Reading a Nanobody Interface on Heme Oxygenase, One Change at a Time

The target is a heme oxygenase from Burkholderiales, a member of the enzyme family that breaks open heme; the sequence shown may be only one domain of it. The binder is a nanobody, a single antibody domain that usually grips its target with three loops, CDR1, CDR2 and CDR3. Residues are numbered straight along each chain as shown, not by an antibody numbering scheme.

Target, heme oxygenase: MTLDVLTALRAATAQRHAELDTRTPLAAPEPDLRAYRNHLQLLEAWLAPIHAWLLAAPLPHLQRRDYLSLIQSDLAHPALQGVAAAPALADAEPWPQQESEAYRWGVAYVIEGSQLGGAVLYKHLRERLAPHPLEYLRGGGNPGPRWQQFLTALRGAVVTAPQIEDACRGARQAFDSLIALLNSSSEETAGRP

Starting nanobody: QVQLQESGGGLVQAGDSLRLSCTTSGSTSNINNIGWFRQAPGEEREFGASIIKSGRRFYADSVKGRFTISRDNAKNTVYLQMNSLKAEDTAVYYCAAAKYAFTEAADRFDYWGQGTQVTVSS

A model of the two together, with the target as the first chain:
Amino acid sequence: MTLDVLTALRAATAQRHAELDTRTPLAAPEPDLRAYRNHLQLLEAWLAPIHAWLLAAPLPHLQRRDYLSLIQSDLAHPALQGVAAAPALADAEPWPQQESEAYRWGVAYVIEGSQLGGAVLYKHLRERLAPHPLEYLRGGGNPGPRWQQFLTALRGAVVTAPQIEDACRGARQAFDSLIALLNSSSEETAGRP
Amino acid sequence: QVQLQESGGGLVQAGDSLRLSCTTSGSTSNINNIGWFRQAPGEEREFGASIIKSGRRFYADSVKGRFTISRDNAKNTVYLQMNSLKAEDTAVYYCAAAKYAFTEAADRFDYWGQGTQVTVSS
């Protein structure tokens, strides 16, 4: 009767993940500080409602990092003062308050998993974007041990088929929320007359 | 099912150039990252270079400046141009493909070719 939640989450989100990997500002061939600013603005708008929502019902056995503060600190860094101002993005829609703990684990899966890609981006961007410290991408250093701790907690908390279905709903919604922000940002960038 | 076929390996002298090719076939719509790993005898596979669907390129420090990855979508082929080859570049070179764009870890690459030997004599 036991399913593997990680296998299910990867399957449920693969297409959305593939779409985001080509559309985020840092996927550009030669990203610059403007691309980083745009990337951070997107993530700030996405994470603001999620952080508030997760703080209201913290997941057990998971010590979260304050990714939103890192994003905000990087956005305020003096290295970005030469980058032309951009319109603020509206925050993503608020999250439903009455979802299960398994659903919340699915949302957290998307946030914590993104840190692995951030570490790769940090490695390749730190020289190009100097002197910006890229604290959000750098995070706390090596993401591997934290990711393994997250997976252990996730597998302990999300075990039954209904729980796994809820986690997959949460993860899909987290990706869909970010894709919706990208769609809005693309309309603004196109300069609609 | 994705299949990857490498070609272009061989024996060259230190300082020479060599171009590897990787032809892809099958259901490639979900492949966002194609690249090259290499493995010397007794060593783990080492990331070399990759190119993602958006055109962004990634290089290991050991090859940056000497190797260039490129893509020809009309031929479904990714190339690795290797210049200024050194004896330490001797390895079996594997083409690999991943669903996710931002990874250099071998266990995150879903599809692998059979490998092509590159030998650089000093």

Every structure and every binding outcome here is computed by a structure prediction model; no assay has measured any of them.

In the starting model, the nanobody sits across two helical stretches of the target and the loop that follows the first. CDR3 does much of the work. Its Tyr100 rests against the target's His17, and the backbone of its Ala101 hydrogen bonds to the target's Asp21. Its Phe102 reaches a pocket lined by the target's Asp21, Ala27, Gly117 and Leu121, while its Glu104 pairs with the target's Lys123 and hydrogen bonds to the target's His124. From CDR2, Ser54 hydrogen bonds to the backbone of the target's Ala27, Arg56 lies over the target's Ala28, Pro29 and Pro31, and Phe58 touches the target's Val120 and His124. CDR1 adds only Asn32, against the target's Ala18. One awkward spot is the binder's Arg108, which sits near the target's Arg10, positive beside positive. Each mutant below carries one change, made on the running best at that moment.

Give me a call on proline in place of Ala101: keep, cut, or indifferent? Cut; binding is predicted to worsen, and the starting design remains the running best. Ala101 is a small CDR3 residue whose backbone hydrogen bonds to the target's Asp21, with its side chain close by. With proline there, the model no longer settles on a placement it trusts, so there are no new contacts to read. A likely reason is that proline stiffens the backbone and limits its hydrogen bonding, at a position where the backbone itself makes the contact.

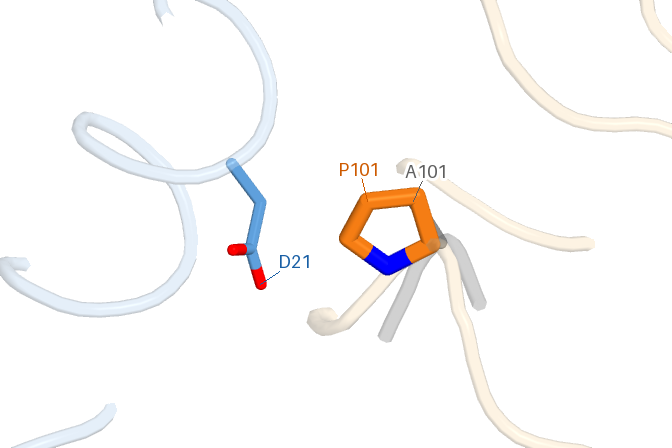
Proline (orange) in place of the binder's Ala101 (gray), with the target's Asp21 in blue. Here and below, any dashes link polar atoms that lie close in one sampled model; the description keeps to bonds found in a majority of the models.

Claim: the mutant with leucine in place of Phe102 is a better binder than the running best. Agree or disagree? Disagree; it is predicted to be about equal, and the change is not carried forward. Phe102, in CDR3, touches the target's Asp21, Ala27, Gly117 and Leu121. Leucine keeps only Gly117 and Leu121. Both side chains are greasy, which may be why the smaller one holds its own despite touching less.

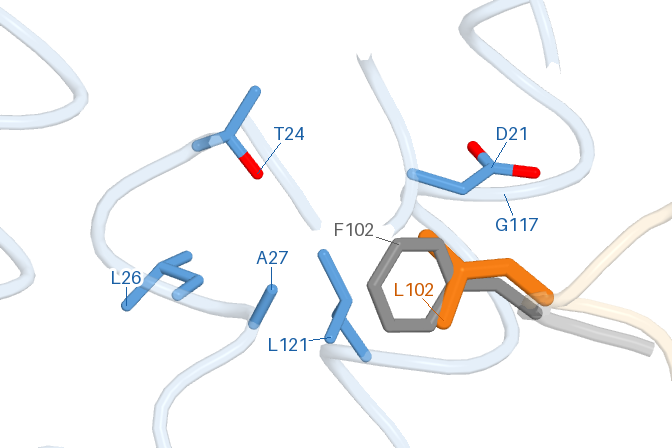
Leucine in place of the binder's Phe102, shown with the target's Asp21, Ala27, Gly117 and Leu121 among its neighbors.

Up, down, or flat: binding after leucine in place of Arg56? Up, and by a large margin in the prediction, so this mutant becomes the running best. Arg56 belongs to CDR2 and lies over the target's Ala28, Pro29 and Pro31, a stretch with no acid among those contacts to answer arginine's positive charge. Leucine touches the target's Ala27 and Pro31 instead. The number of neighbors does not grow, so the gain probably comes from a better match in character: a greasy side chain against a greasy loop.

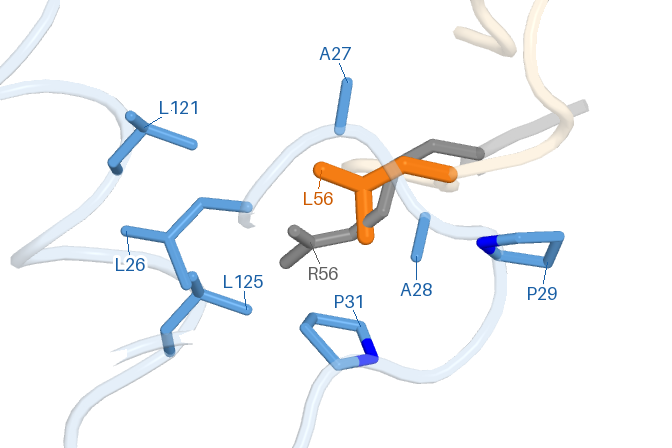
Leucine in place of the binder's Arg56, beside the target's Ala27, Ala28, Pro29 and Pro31.

Any binding penalty from threonine in place of Ser54? None; it's a predicted bonus, of plain size, and the change joins Leu56 in the running best. Ser54 sits two residues before Leu56 in CDR2, touching the target's Ala27 and hydrogen bonding to that residue's backbone. Threonine keeps both interactions and also reaches the target's Thr22, while the binder's Leu56 picks up contact with the target's Pro29. Threonine is serine with one extra methyl group, so the likely benefit is a little more contact at no cost to the hydrogen bond.

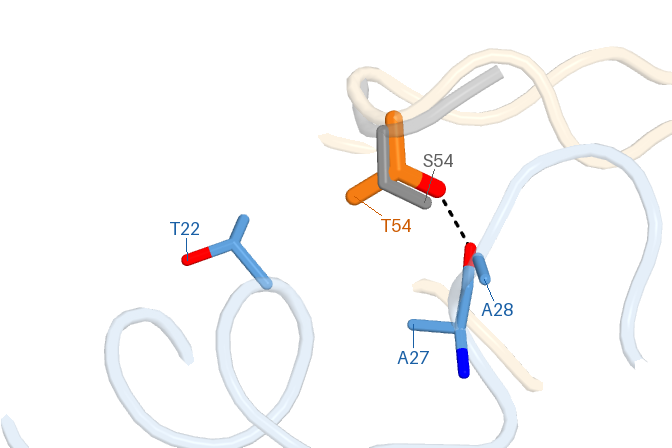
Threonine in place of the binder's Ser54, with the target's Thr22 and Ala27 nearby.

If tyrosine in place of Gly55 were the only difference from the running best, would binding remain the same? No, it is predicted to fall sharply, and the running best stands. Gly55 lies between Thr54 and Leu56 and makes only marginal contact with the target's Pro29. Tyrosine looks busy by comparison: it hydrogen bonds to the backbone of the target's Ala27 and touches the target's Ala28 and Pro29, and the binder's Lys53 gains a hydrogen bond to the backbone of the target's Thr22. Yet the neighboring Thr54 loses every contact it had, including its own hydrogen bond to Ala27. The bulky ring seems to displace a good neighbor, and the new contacts don't make up for it in the prediction.

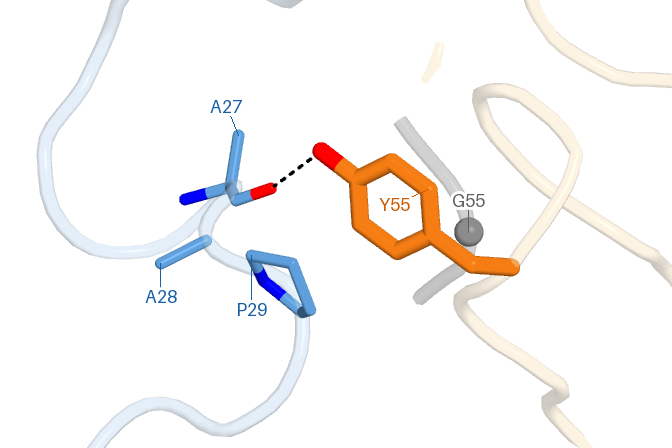
Tyrosine in place of the binder's Gly55, against the target's Ala27, Ala28 and Pro29.

Which direction does binding move with histidine in place of Phe102? Downward, and the predicted drop is large, so Phe102 stays. Histidine still touches the target's Asp21, Gly117 and Leu121 but gives up Ala27, and the binder's Phe58 loses its contact with the target's Val120. Losing Ala27 can't be the whole story, because leucine lost it too and came out level. The more probable problem is polarity: histidine is an aromatic ring like phenylalanine, but a polar one, in a largely greasy pocket.

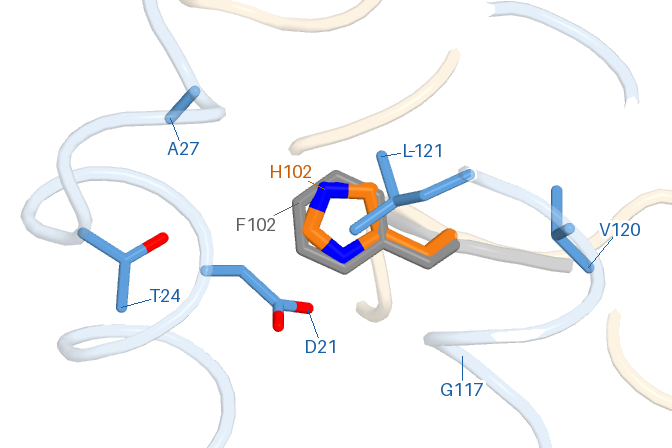
Histidine in place of the binder's Phe102, near the target's Asp21, Ala27, Gly117 and Leu121.

Give me a call on phenylalanine in place of Tyr100: keep, cut, or indifferent? Indifferent; predicted binding is flat, and the running best keeps its tyrosine. This CDR3 residue rests against the target's His17. Phenylalanine, which is tyrosine without the hydroxyl, holds on to His17 and adds the target's Ala14 and Ala18. Meanwhile the binder's Lys53 lets go of the target's Thr22. The contacts alone don't say why the extra neighbors bring no gain, though the loss at Lys53 may offset some of it.

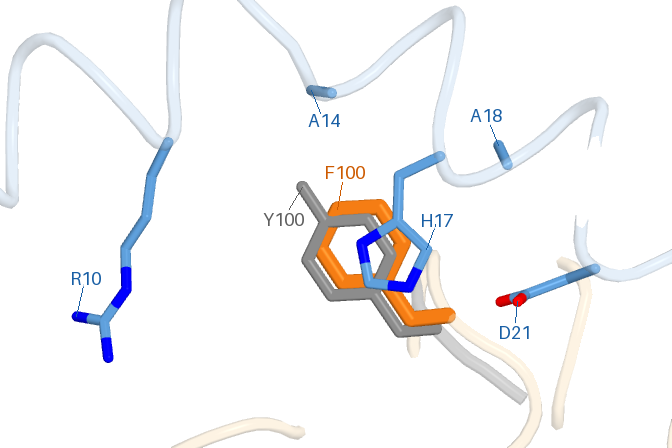
Phenylalanine in place of the binder's Tyr100, with the target's Ala14, His17 and Ala18.

Claim: the mutant with methionine in place of Phe102 is a better binder than the running best. Agree or disagree? Disagree; the prediction puts it about equal, and the change is dropped. Methionine keeps the target's Ala27, Gly117 and Leu121 and loses Asp21, and the binder's Lys53 again loses the target's Thr22. Like leucine, methionine is greasy and flexible, and like leucine it neither helps nor hurts. Set beside the histidine result, this suggests that the pocket cares more about a nonpolar side chain than about an aromatic one.

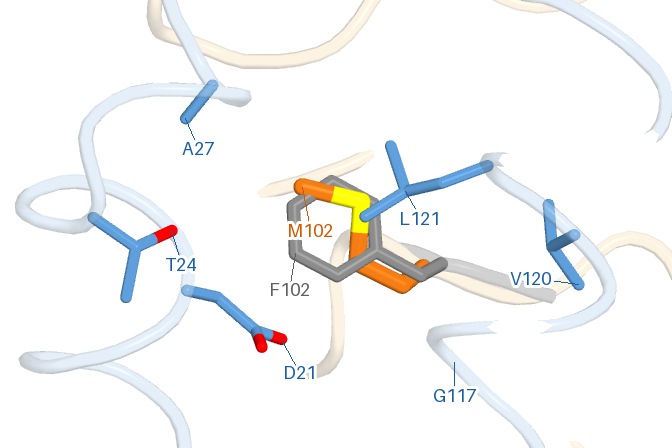
Methionine in place of the binder's Phe102, beside the target's Ala27, Gly117 and Leu121.

Up, down, or flat: binding after aspartate in place of Glu104? Up, by a plain margin in the prediction, and the running best now carries Leu56, Thr54 and Asp104. Glu104, in CDR3, forms a salt bridge with the target's Lys123, hydrogen bonds to the target's His124 and also touches Val120. Aspartate has the same negative charge on a shorter side chain. It keeps the salt bridge and the hydrogen bond but gives up the contact with Val120, while the binder's Lys53 loses the target's Thr22 and its Leu56 loses the target's Pro29. On a simple count this should look worse, so the contacts don't explain the gain. What they do show is that the charge pairing survives the shortening.

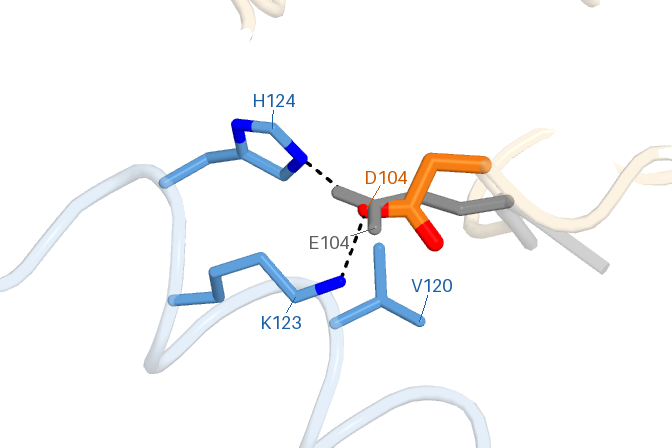
Aspartate in place of the binder's Glu104, facing the target's Lys123 and His124.

Any binding penalty from valine in place of Leu56? Yes, a heavy one in the prediction, and leucine stays. In the running best, Leu56 touches the target's Ala27 and Pro31. Valine loses both and leans on the target's His124 instead. Two hydrogen bonds to that histidine also vanish, one from the backbone of the binder's Tyr59 and one from its Asp104. Valine is just as greasy as leucine but shorter, so a likely reading is that it can't fill the space by the loop and the neighborhood shifts around it.

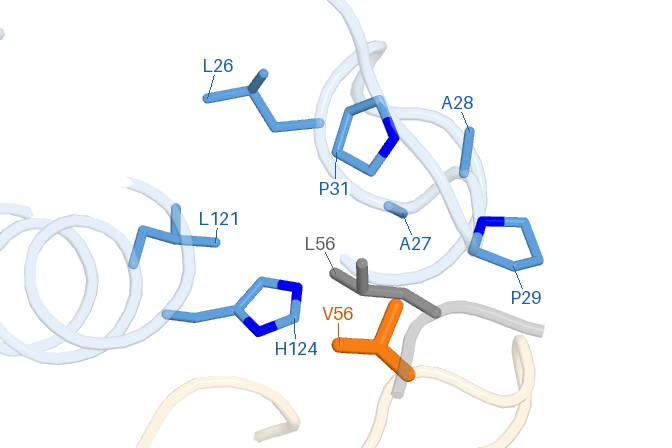
Valine in place of the binder's Leu56, with the target's Ala27, Pro31 and His124 in view.

If phenylalanine in place of Tyr100, now with Asp104 present, were the only difference from the running best, would binding remain the same? Yes, it is predicted to remain about the same, so the tyrosine stays. As before, phenylalanine keeps the target's His17 and adds Ala14 and Ala18. This time no contact is lost elsewhere, and still nothing is gained. A loss at Lys53 is therefore not needed to explain a flat result; the added greasy contact here simply seems to be worth little.

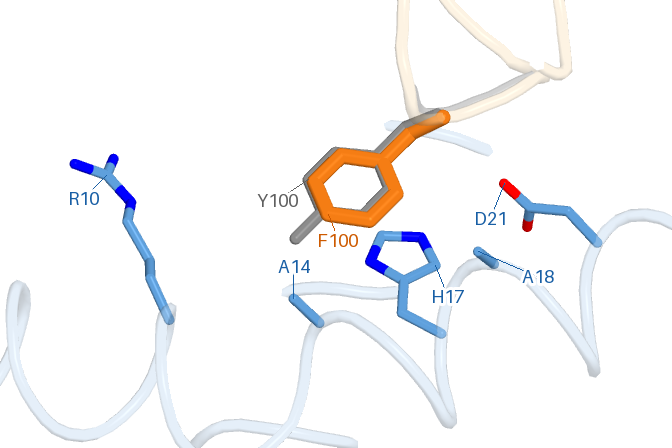
Phenylalanine in place of the binder's Tyr100 in the later background, with the target's Ala14, His17 and Ala18.

Which direction does binding move with isoleucine in place of Asn32? Nowhere; it stays flat in the prediction, and the change is not kept. Asn32 is the CDR1 residue, and in the running best it only grazes the target's Ala18, Asp21 and Thr22. Isoleucine settles more firmly against Ala18 and Thr22. Those are mixed surroundings, one greasy neighbor and one polar, which may be why a greasier side chain earns no clear advantage.

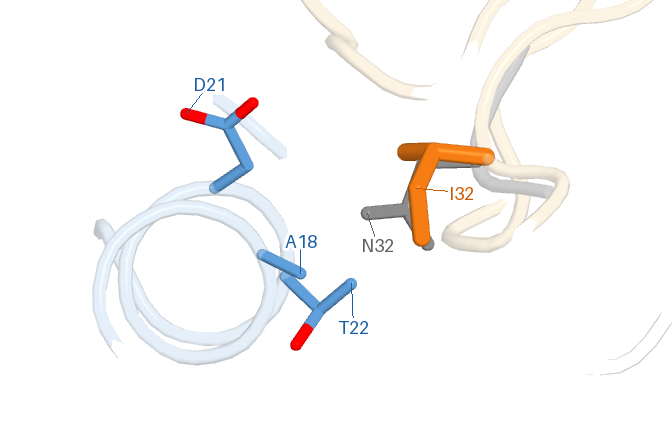
Isoleucine in place of the binder's Asn32, near the target's Ala18, Asp21 and Thr22.

Give me a call on histidine in place of Leu56: keep, cut, or indifferent? Cut; binding is predicted to worsen greatly, and leucine holds its place. Histidine still touches the target's Pro31, and it gains hydrogen bonds to the backbone of the target's Leu26 and Ala28. What it loses is the contact with Ala27. Two new hydrogen bonds look attractive on paper, but they don't rescue the mutant. The probable reason is the one suggested by the original arginine: a polar side chain suits this greasy stretch poorly.

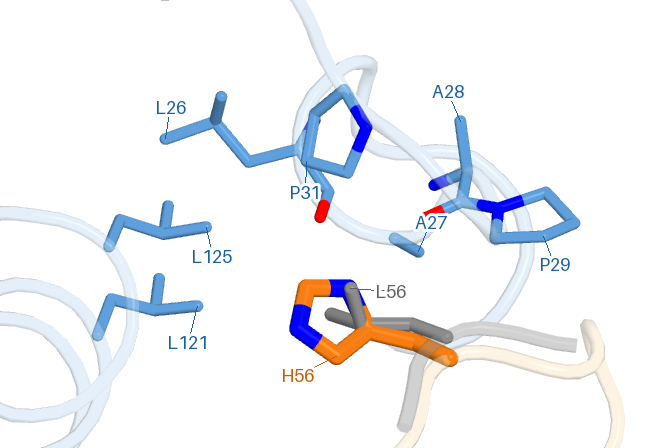
Histidine in place of the binder's Leu56, with the target's Leu26, Ala27, Ala28 and Pro31.

Claim: the mutant with threonine in place of Tyr59 is a better binder than the running best. Agree or disagree? Disagree; it's about equal in the prediction, and Tyr59 stays. This residue, at the end of CDR2, meets the target's His124 through a hydrogen bond made by its backbone, not by its ring. With threonine, that bond is gone and only a glancing contact remains. Since binding holds level, the bond probably contributes little by itself. Its loss is then unlikely to be the main reason valine at position 56 did so badly.

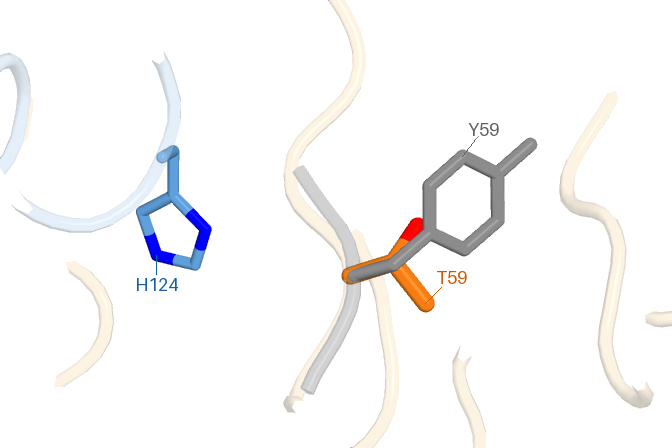
Threonine in place of the binder's Tyr59, beside the target's His124.

Up, down, or flat: binding after serine in place of Tyr59? Flat, as far as the prediction can tell, so the running best is unchanged. Serine keeps the backbone hydrogen bond to the target's His124 that threonine lost, yet the two mutants fare alike. Trading a large aromatic side chain for a tiny polar one costs nothing visible, which fits a position whose side chain does little at the interface.

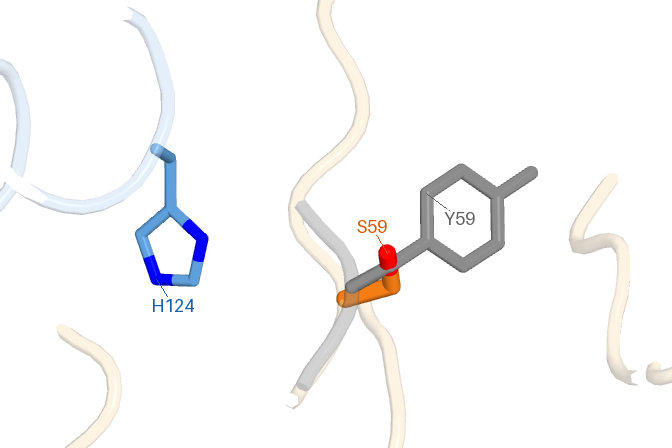
Serine in place of the binder's Tyr59, with the target's His124.

Any binding penalty from asparagine in place of Ala101? Yes, and a large one is predicted; alanine stays. Asparagine still touches the target's Asp21, but the backbone hydrogen bond to that residue disappears. Proline at this position also did worse, though there the model gave no trustworthy contacts to compare. Asparagine is larger than alanine, and the likely trouble is that its extra bulk disturbs a tight backbone contact.

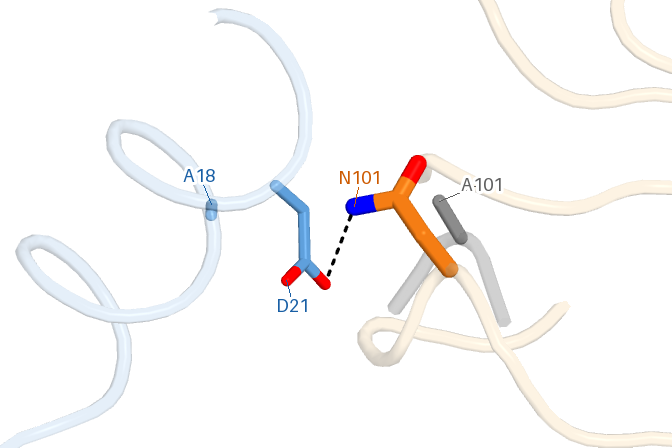
Asparagine in place of the binder's Ala101, with the target's Ala18 and Asp21.

If asparagine in place of Tyr100 were the only difference from the running best, would binding remain the same? Yes, it is predicted to remain about the same, and the tyrosine is left alone. Asparagine is smaller, polar and not aromatic, and it only grazes the target's His17 and Asp21. Phenylalanine touched more and asparagine touches less, yet neither moves the prediction. Little seems to depend on this side chain.

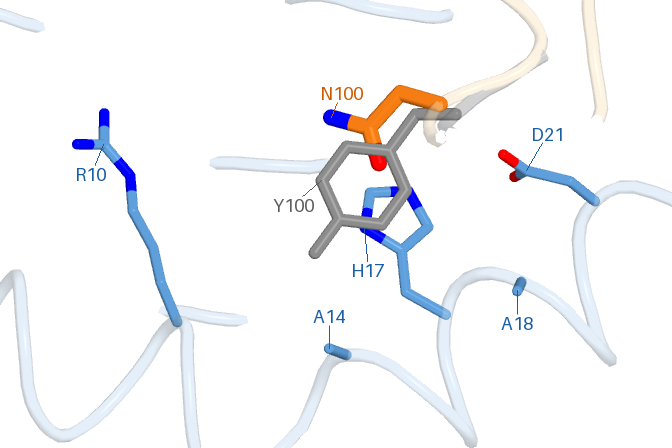
Asparagine in place of the binder's Tyr100, near the target's His17 and Asp21.

The best design overall is therefore the starting nanobody with three changes: threonine in place of Ser54, leucine in place of Arg56 and aspartate in place of Glu104. It is predicted to bind far better than the start, and the model is confident in its interface.

Final nanobody: QVQLQESGGGLVQAGDSLRLSCTTSGSTSNINNIGWFRQAPGEEREFGASIIKTGLRFYADSVKGRFTISRDNAKNTVYLQMNSLKAEDTAVYYCAAAKYAFTDAADRFDYWGQGTQVTVSS

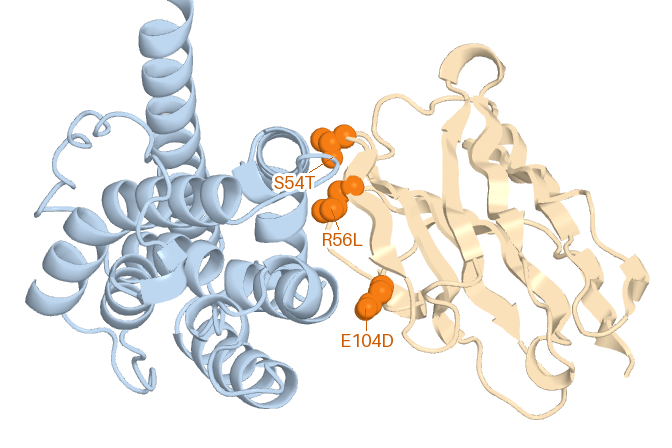
The whole final complex, with the target in pale blue, the binder in pale orange and the side chains that differ from the start as orange spheres.

What does this target want from a binder, as far as the predictions go? They favor a greasy side chain of the right length at position 56, against the target's Ala27 and Pro31. Leucine does well there; arginine and histidine, which are polar, and valine, which is shorter, all fare far worse. Next door, they favor a small residue at 54 that can hydrogen bond to the backbone of the target's Ala27, with threonine ahead of serine. They also favor leaving Gly55 small, since the one large side chain tried there cost Thr54 its contacts.

In CDR3, the predictions favor alanine at 101, where the backbone meets the target's Asp21; both replacements tried did worse. Position 102 wants a nonpolar side chain for the pocket around the target's Gly117 and Leu121. Phenylalanine, leucine and methionine come out level, and histidine falls far behind. At 104, an acid facing the target's Lys123 is a sensible choice, and the shorter aspartate is preferred for reasons the contacts leave open. No uncharged residue was tried there, so the value of the charge itself remains an inference.

Positions 32, 59 and 100 tolerate the changes tried, which makes them poor places to look for large gains but possible places to adjust other properties. Two spots remain untested: the binder's Arg108 near the target's Arg10, and the binder's Asp61 near the target's Glu127, each a pair of like charges. The broader caution is that new contacts are not a gain in themselves. Tyrosine at 55 and histidine at 56 both made new hydrogen bonds and were still predicted to bind far worse, so ask what a change displaces and whether its character suits the surface it meets.